The target was a Rieske 2Fe-2S domain-containing protein from the Sulfolobaceae, possibly just one domain of it.

Here is its sequence: MPLRVRKSDIKVGEKKVFKDGEKEILVIYLGGNKFIAVNNKCPHLGCKLDKTGVIIREELICQCHFTHFSLSTGEPRKGATKKQLIIYKVNDKGDEIEVET

And here is the 68-residue starting minibinder: SNYELYAGLTDEQQDKLMKELRKEAKKELGLGGDDLSDDAINAIIALAPYAVQQRILAKVVAKLKARS

Predicted structure:
Amino acid sequence: MPLRVRKSDIKVGEKKVFKDGEKEILVIYLGGNKFIAVNNKCPHLGCKLDKTGVIIREELICQCHFTHFSLSTGEPRKGATKKQLIIYKVNDKGDEIEVET
Amino acid sequence: SNYELYAGLTDEQQDKLMKELRKEAKKELGLGGDDLSDDAINAIIALAPYAVQQRILAKVVAKLKARS
Repeated sequence: MPLRVRKSDIKVGEKKVFKDGEKEILVIYLGGNKFIAVNNKCPHLGCKLDKTGVIIREELICQCHFTHFSLSTGEPRKGATKKQLIIYKVNDKGDEIEVET
Repeated sequence: SNYELYAGLTDEQQDKLMKELRKEAKKELGLGGDDLSDDAINAIIALAPYAVQQRILAKVVAKLKARS
């Protein structure tokens, strides 16, 4: 079953982790009904982005190595890794979002 | 110590890394004595030039390796 998250559970600028089986999904609310869902595990060396991640504009920065990921594409723009951040498709269901993992 | 590699850091080690980054950033960027929240300091580090971020990280990694 896809992960469902109530929009009211996440404030603007907040990131929250949700479990989907063995995966941890980091859900980010950027405001204006814009939700982003990413793997909580930094693709470089596995730091948990709910702990080490900082959101600036449209980037998520993992501060273990200061890898700057695009939140639109998952591409690393700065840092030591070429690995992409996994971004999951988000479907708007009204009061909830649905995350396709 | 595996801080240079960061492979297999525990939750506690990640929390300590973030705390040490904030401490070093306060020193490097002249933020000492302020009432800034951890979130505010994290944001200031994230907005710093990449070279500054790397300098702060290098100092913290060296400190943590010496303690391990």

The site on the target was mostly loops, including L45 to K48, Q63 to H65, K78 and G79. Strands contributed V54, I56, F66 and H68, and a helix supplied K51 and T52. Every structure and outcome here came from computation, with nothing measured at the bench.

## Round 1: Y50R

Y50R rendered the binder far less potent in predicted binding than the starting design. In the binder's third helix, Y50 had rested against target F66 and K78 and hydrogen-bonded to the backbone of G79. With arginine, no reliable complex emerged. Losing the ring while placing a positive charge near a lysine was a plausible cause.

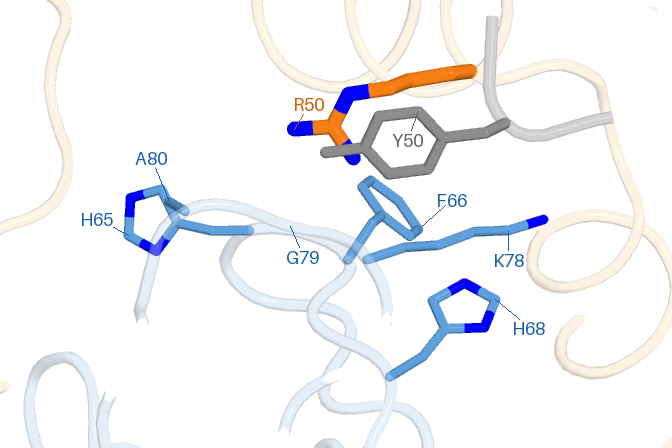
Y50R near target F66, K78 and G79, with the old side chain gray, the new one orange and target residues blue. The close-ups each come from a single predicted structure, whose polar contacts are dashed; the text follows the consensus of the predictions, so the two can differ.

## Round 2: L9V, Q14Y, L47Y, Y50I

Now, when it came to L9V, Q14Y, L47Y and Y50I, predicted binding got much worse. Binder L9 had only grazed the target, but Q14 had hydrogen-bonded to the backbone of target K48, L47 had covered target I56, and Y50 had met target F66. All three helices changed and the binder's placement became uncertain, so no single mutation could be blamed.

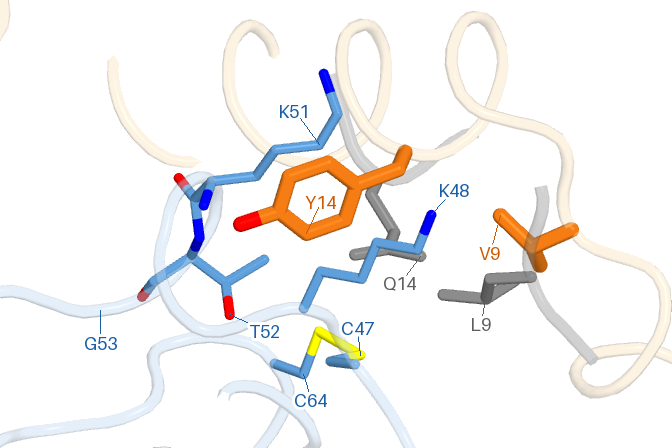
Q14Y and L9V, overlaid on the earlier pose, near target C47 and K48.

## Round 3: N42D

The N42D variant lost much of its predicted affinity. N42, in the binder's second helix, had only brushed target V54 and Q63, yet aspartate left no dependable binding mode. Such light contacts did not explain the loss, though a charge may have been costly to bury there.

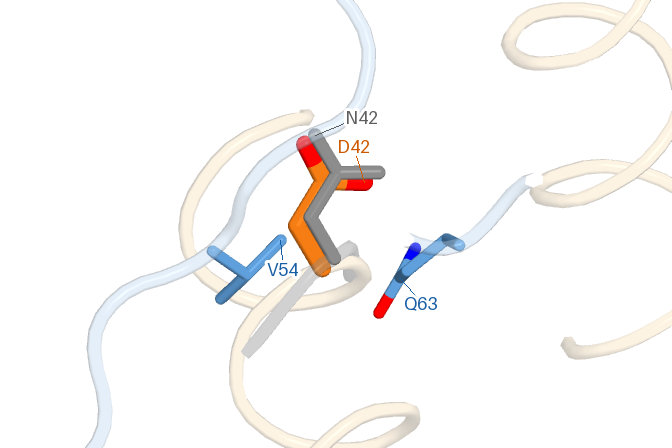
N42D, overlaid on the earlier pose, beside target V54 and Q63.

## Round 4: M18D

For this binder, M18D severely hindered modelled binding. The methionine, in the first helix, had lain across target T52 and Q63. Short, charged aspartate probably could not replace that long nonpolar chain, and the variant found no convincing fit.

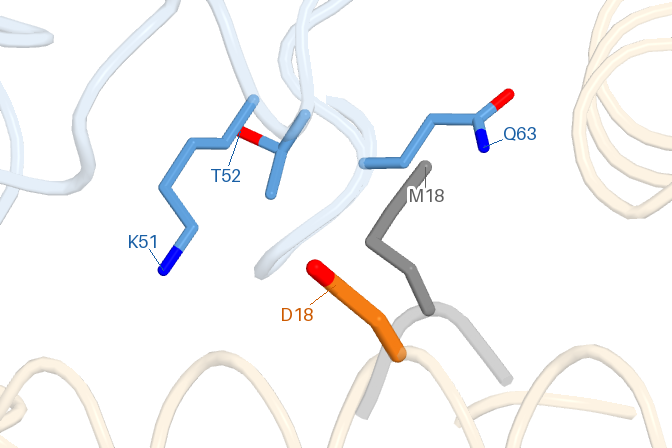
M18D beside target K51, T52 and Q63.

## Round 5: Y6A, L21F, A43Q, Y50W

Together, Y6A, L21F, A43Q and Y50W rendered the binder far less potent in predicted binding. Here the new contacts could be read. Binder A6 gave up the tyrosine's packing against target C64 and H65, while binder F21 gained C64 and binder Q43 stayed marginal. The tryptophan lay against target K78 and G79, but lost F66 and the backbone hydrogen bond. The losses at positions 6 and 50 were both reasonable suspects.

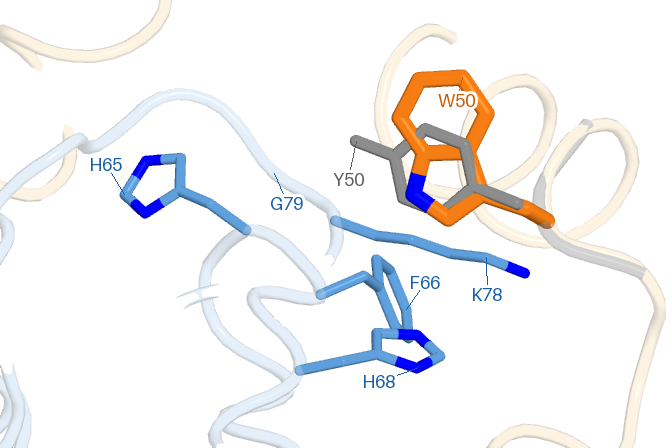
Y50W among target F66, H68, K78 and G79.

## Round 6: Q14F, D15Q, M18F, A43G

With Q14F, D15Q, M18F and A43G, computed binding got much worse. The mutations removed binder Q14's hydrogen-bonding amide and the charge that had paired binder D15 with target K51. Two new rings may also have crowded the first helix's contact face, and glycine may have loosened the second helix. No trustworthy complex remained to separate these ideas.

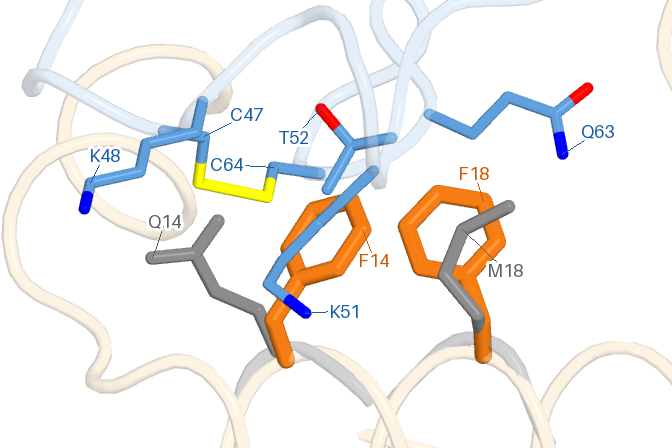
Q14F and M18F, overlaid on the earlier pose, near target K48, T52 and Q63.

## Round 7: L57W

The L57W variant suffered a large loss of predicted affinity. Leucine, in the binder's third helix, had nestled against target H65 and F66. Tryptophan's rigid double ring was perhaps too broad for that spot, and the binder could no longer be placed reliably.

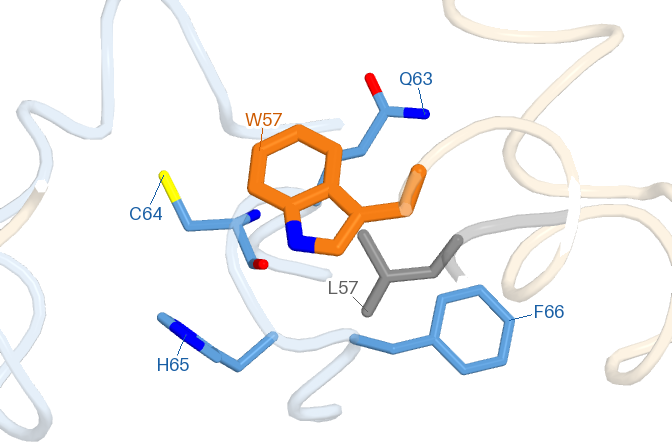
L57W beside target H65 and F66.

## Round 8: D11Y

D11Y greatly hindered predicted binding. In the binder's first helix, D11 had formed a salt bridge with target K48 and leaned on K51. An acid suited those two lysines, and swapping it for a bulky neutral ring probably explained why no clear binding mode survived.

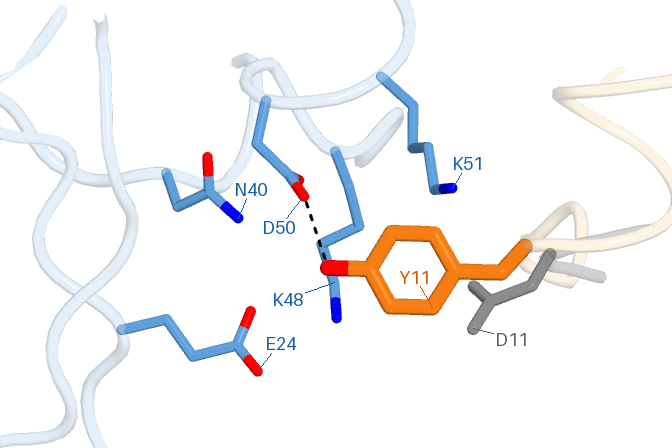
D11Y near target K48, D50 and K51.

## Round 9: Q53L

Q53L rendered the binder much less potent in modelled binding. This third-helix glutamine had done two jobs, touching target F66 and hydrogen-bonding to H68. Leucine could not make that bond, a likely reason the complex became uncertain. The starting design was still the running best.

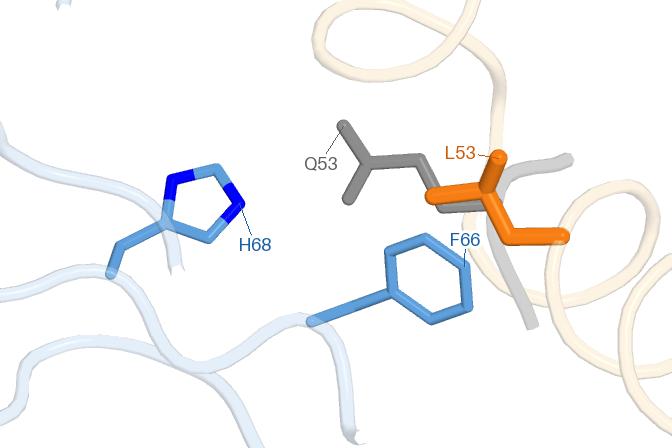
Q53L beside target F66 and H68.

## Round 10: L5M

Now, when it came to L5M, predicted binding got better, and this variant became the running best. In the binder's opening loop, leucine had skimmed target L45 and H65, and methionine skimmed only H65, so these contacts did not explain the gain. Nearby, binder Y6 now rested on target L45 instead of C64 and H65, suggesting a shift in the loop.

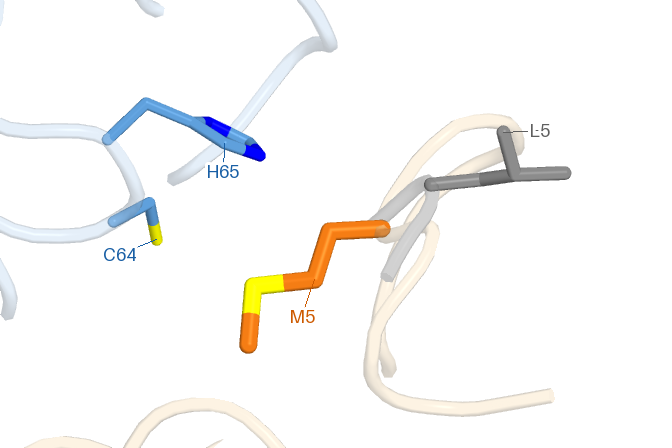
L5M near target C64 and H65.

## Round 11: Y50Q

The Y50Q variant of the running best lost a great deal of predicted affinity. Tyrosine had spanned target F66, K78 and G79, whereas glutamine scarcely reached G79. The damage also spread: binder L21 lost target F66, and binder Q53 and Q54 lost their respective hydrogen bonds to target H68 and the H65 backbone. The ring apparently helped seat this whole region.

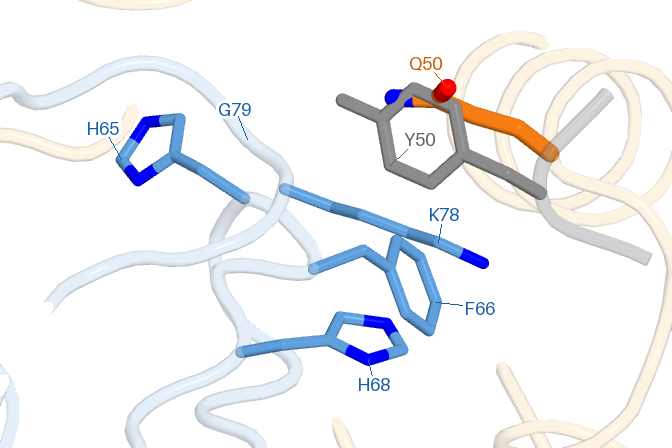
Y50Q among target F66, K78 and G79.

## Round 12: D11W, Q14E, M18I, L47M

For this binder, D11W, Q14E, M18I and L47M together strongly hindered computed binding, leaving no credible arrangement. The original residues had engaged target K48, T52, Q63 and I56, among others. Removing binder D11's salt bridge echoed round 8, although any of the other mutations could have contributed.

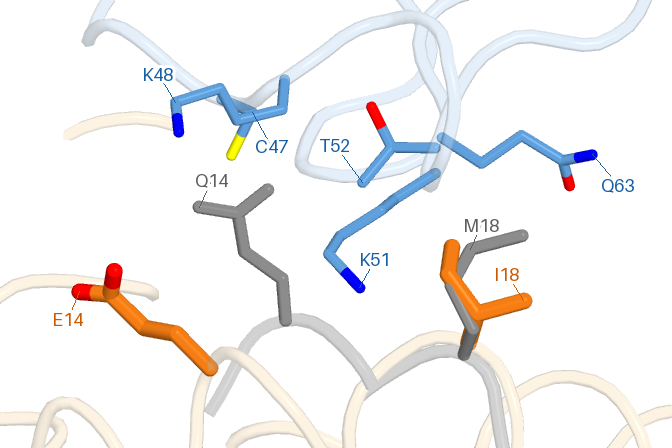
Q14E and M18I, overlaid on the earlier pose, near target K48, T52 and Q63.

## Round 13: E4K, Y6F, Q53F, L57F

E4K, Y6F, Q53F and L57F rendered the binder far less potent in predicted binding, and its position was unresolved. In the binder's loop, E4 had made no lasting contact, while Y6 had met target L45. In the third helix, the mutations removed the hydrogen-bond partner of target H68 and may have crowded target F66 with two rigid rings.

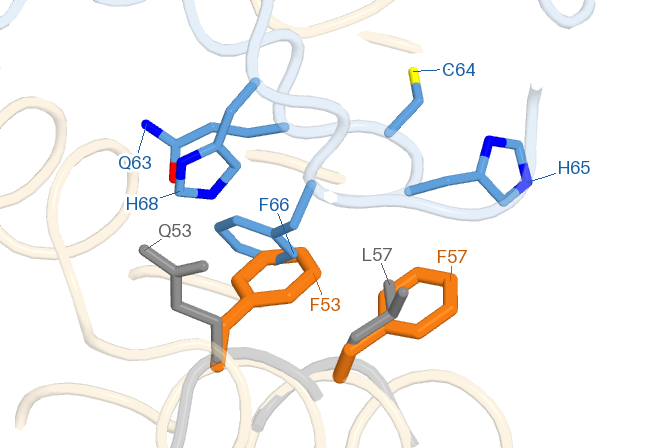
L57F and Q53F, overlaid on the earlier pose, near target H65, F66 and H68.

## Round 14: Y6D, Y50F, Q54E, L57R

When it came to Y6D, Y50F, Q54E and L57R, predicted binding got better, and all four joined L5M in the running best. Binder F50 kept the tyrosine's contacts with target F66, K78 and G79 and added H68, so the hydroxyl appeared dispensable here.

Binder R57 still lay against target H65 and F66, as leucine had, but also hydrogen-bonded to H65 and the C64 backbone. Arginine's flexible stem and polar tip seemed well suited to that loop. Meanwhile, binder D6 only grazed target L45, and binder E54 lost the glutamine's bond to the target H65 backbone. The new contacts at 50 and 57 plausibly outweighed those losses, but none of the four mutations was tested alone.

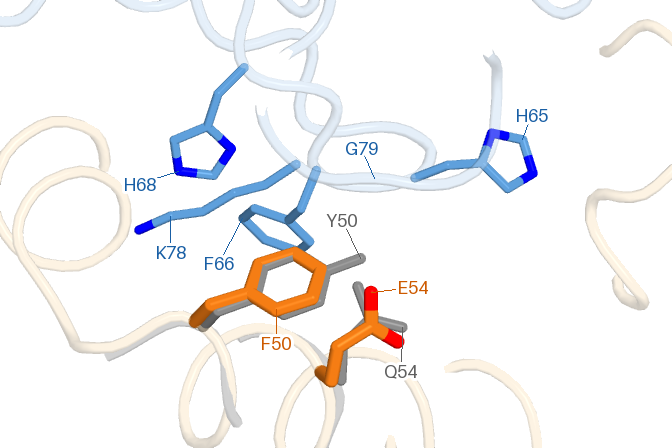
Y50F and Q54E near target H65, F66, H68 and K78.

## Round 15: M5I, Q14E, M18A, F50P

The variant with M5I, Q14E, M18A and F50P lost much of its predicted affinity and gave no reliable complex. Binder M5 had been peripheral, but Q14 and M18 had both pressed against target T52. Alanine removed most of one side chain there, and glutamate made the other charged. Proline took away the aromatic ring facing target F66 and may have distorted the third helix.

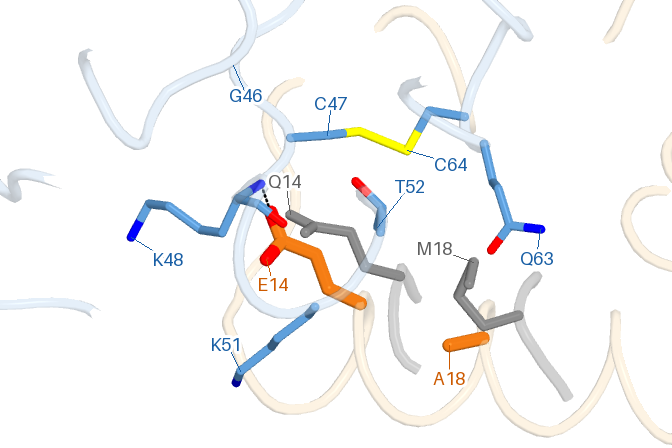
Q14E and M18A near target C47, K48, T52 and Q63.

## Round 16: Q14E, F50I, Q53P, R57L

Together, Q14E, F50I, Q53P and R57L badly hindered modelled binding, with no settled placement. The binder lost its aromatic ring against target F66 and the side chains that had hydrogen-bonded to target C64, H65 and H68. Glutamate also lacked the amide that had bonded to the target K48 backbone, and proline risked kinking the third helix. Their separate shares remained unknown.

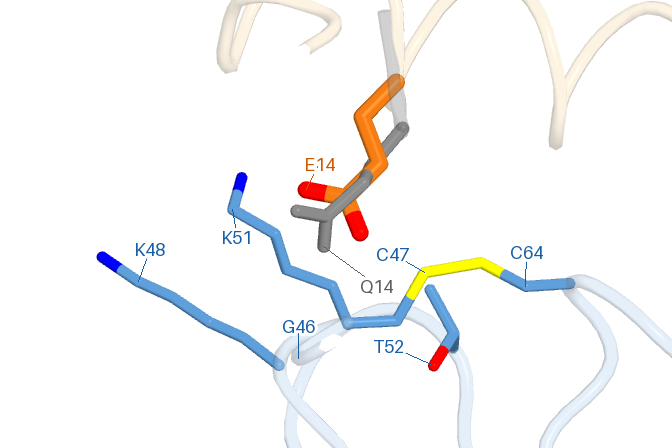
Q14E, overlaid on the earlier pose, near target C47, K48 and T52.

The overall best was the round 14 design, carrying L5M, Y6D, Y50F, Q54E and L57R, and it was predicted to bind far better than the start.

Here is its sequence: SNYEMDAGLTDEQQDKLMKELRKEAKKELGLGGDDLSDDAINAIIALAPFAVQERIRAKVVAKLKARS

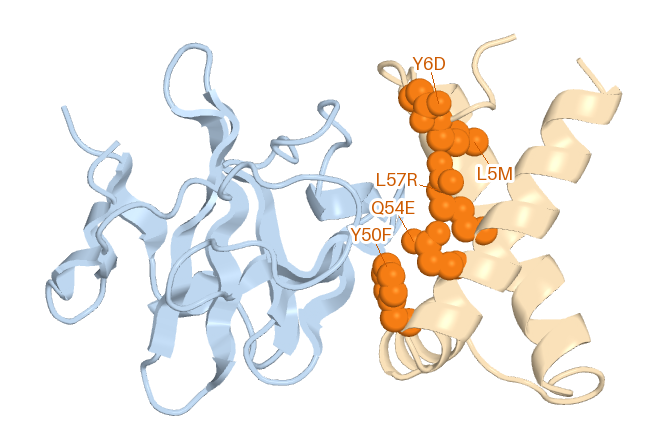
The final complex, with the target pale blue, the binder pale orange and side chains that differ from the start as orange spheres.

So what did this target want? In the binder's first helix, the predictions favored acids at 11 and 15 facing target K48 and K51, glutamine at 14 for a backbone hydrogen bond, and methionine at 18 across target T52 and Q63. Of these, only 11 and 18 were tested singly. Nonpolar binder residues L17, L21, I45, A46 and L47 covered the patch formed by target V54, I56, C64 and F66, and neutral asparagine was preferred to aspartate at binder position 42.

In the third helix, the predictions favored a six-membered aromatic ring at 50, glutamine at 53 to bond with target H68, and, alongside its companion mutations, arginine at 57 to both pack and hydrogen-bond. Methionine at loop position 5 helped for unclear reasons. The changes to avoid, by these predictions, were removing the acid at 11, putting one at 18 or 42, giving up the ring at 50 or the amide at 53, and placing tryptophan at 57.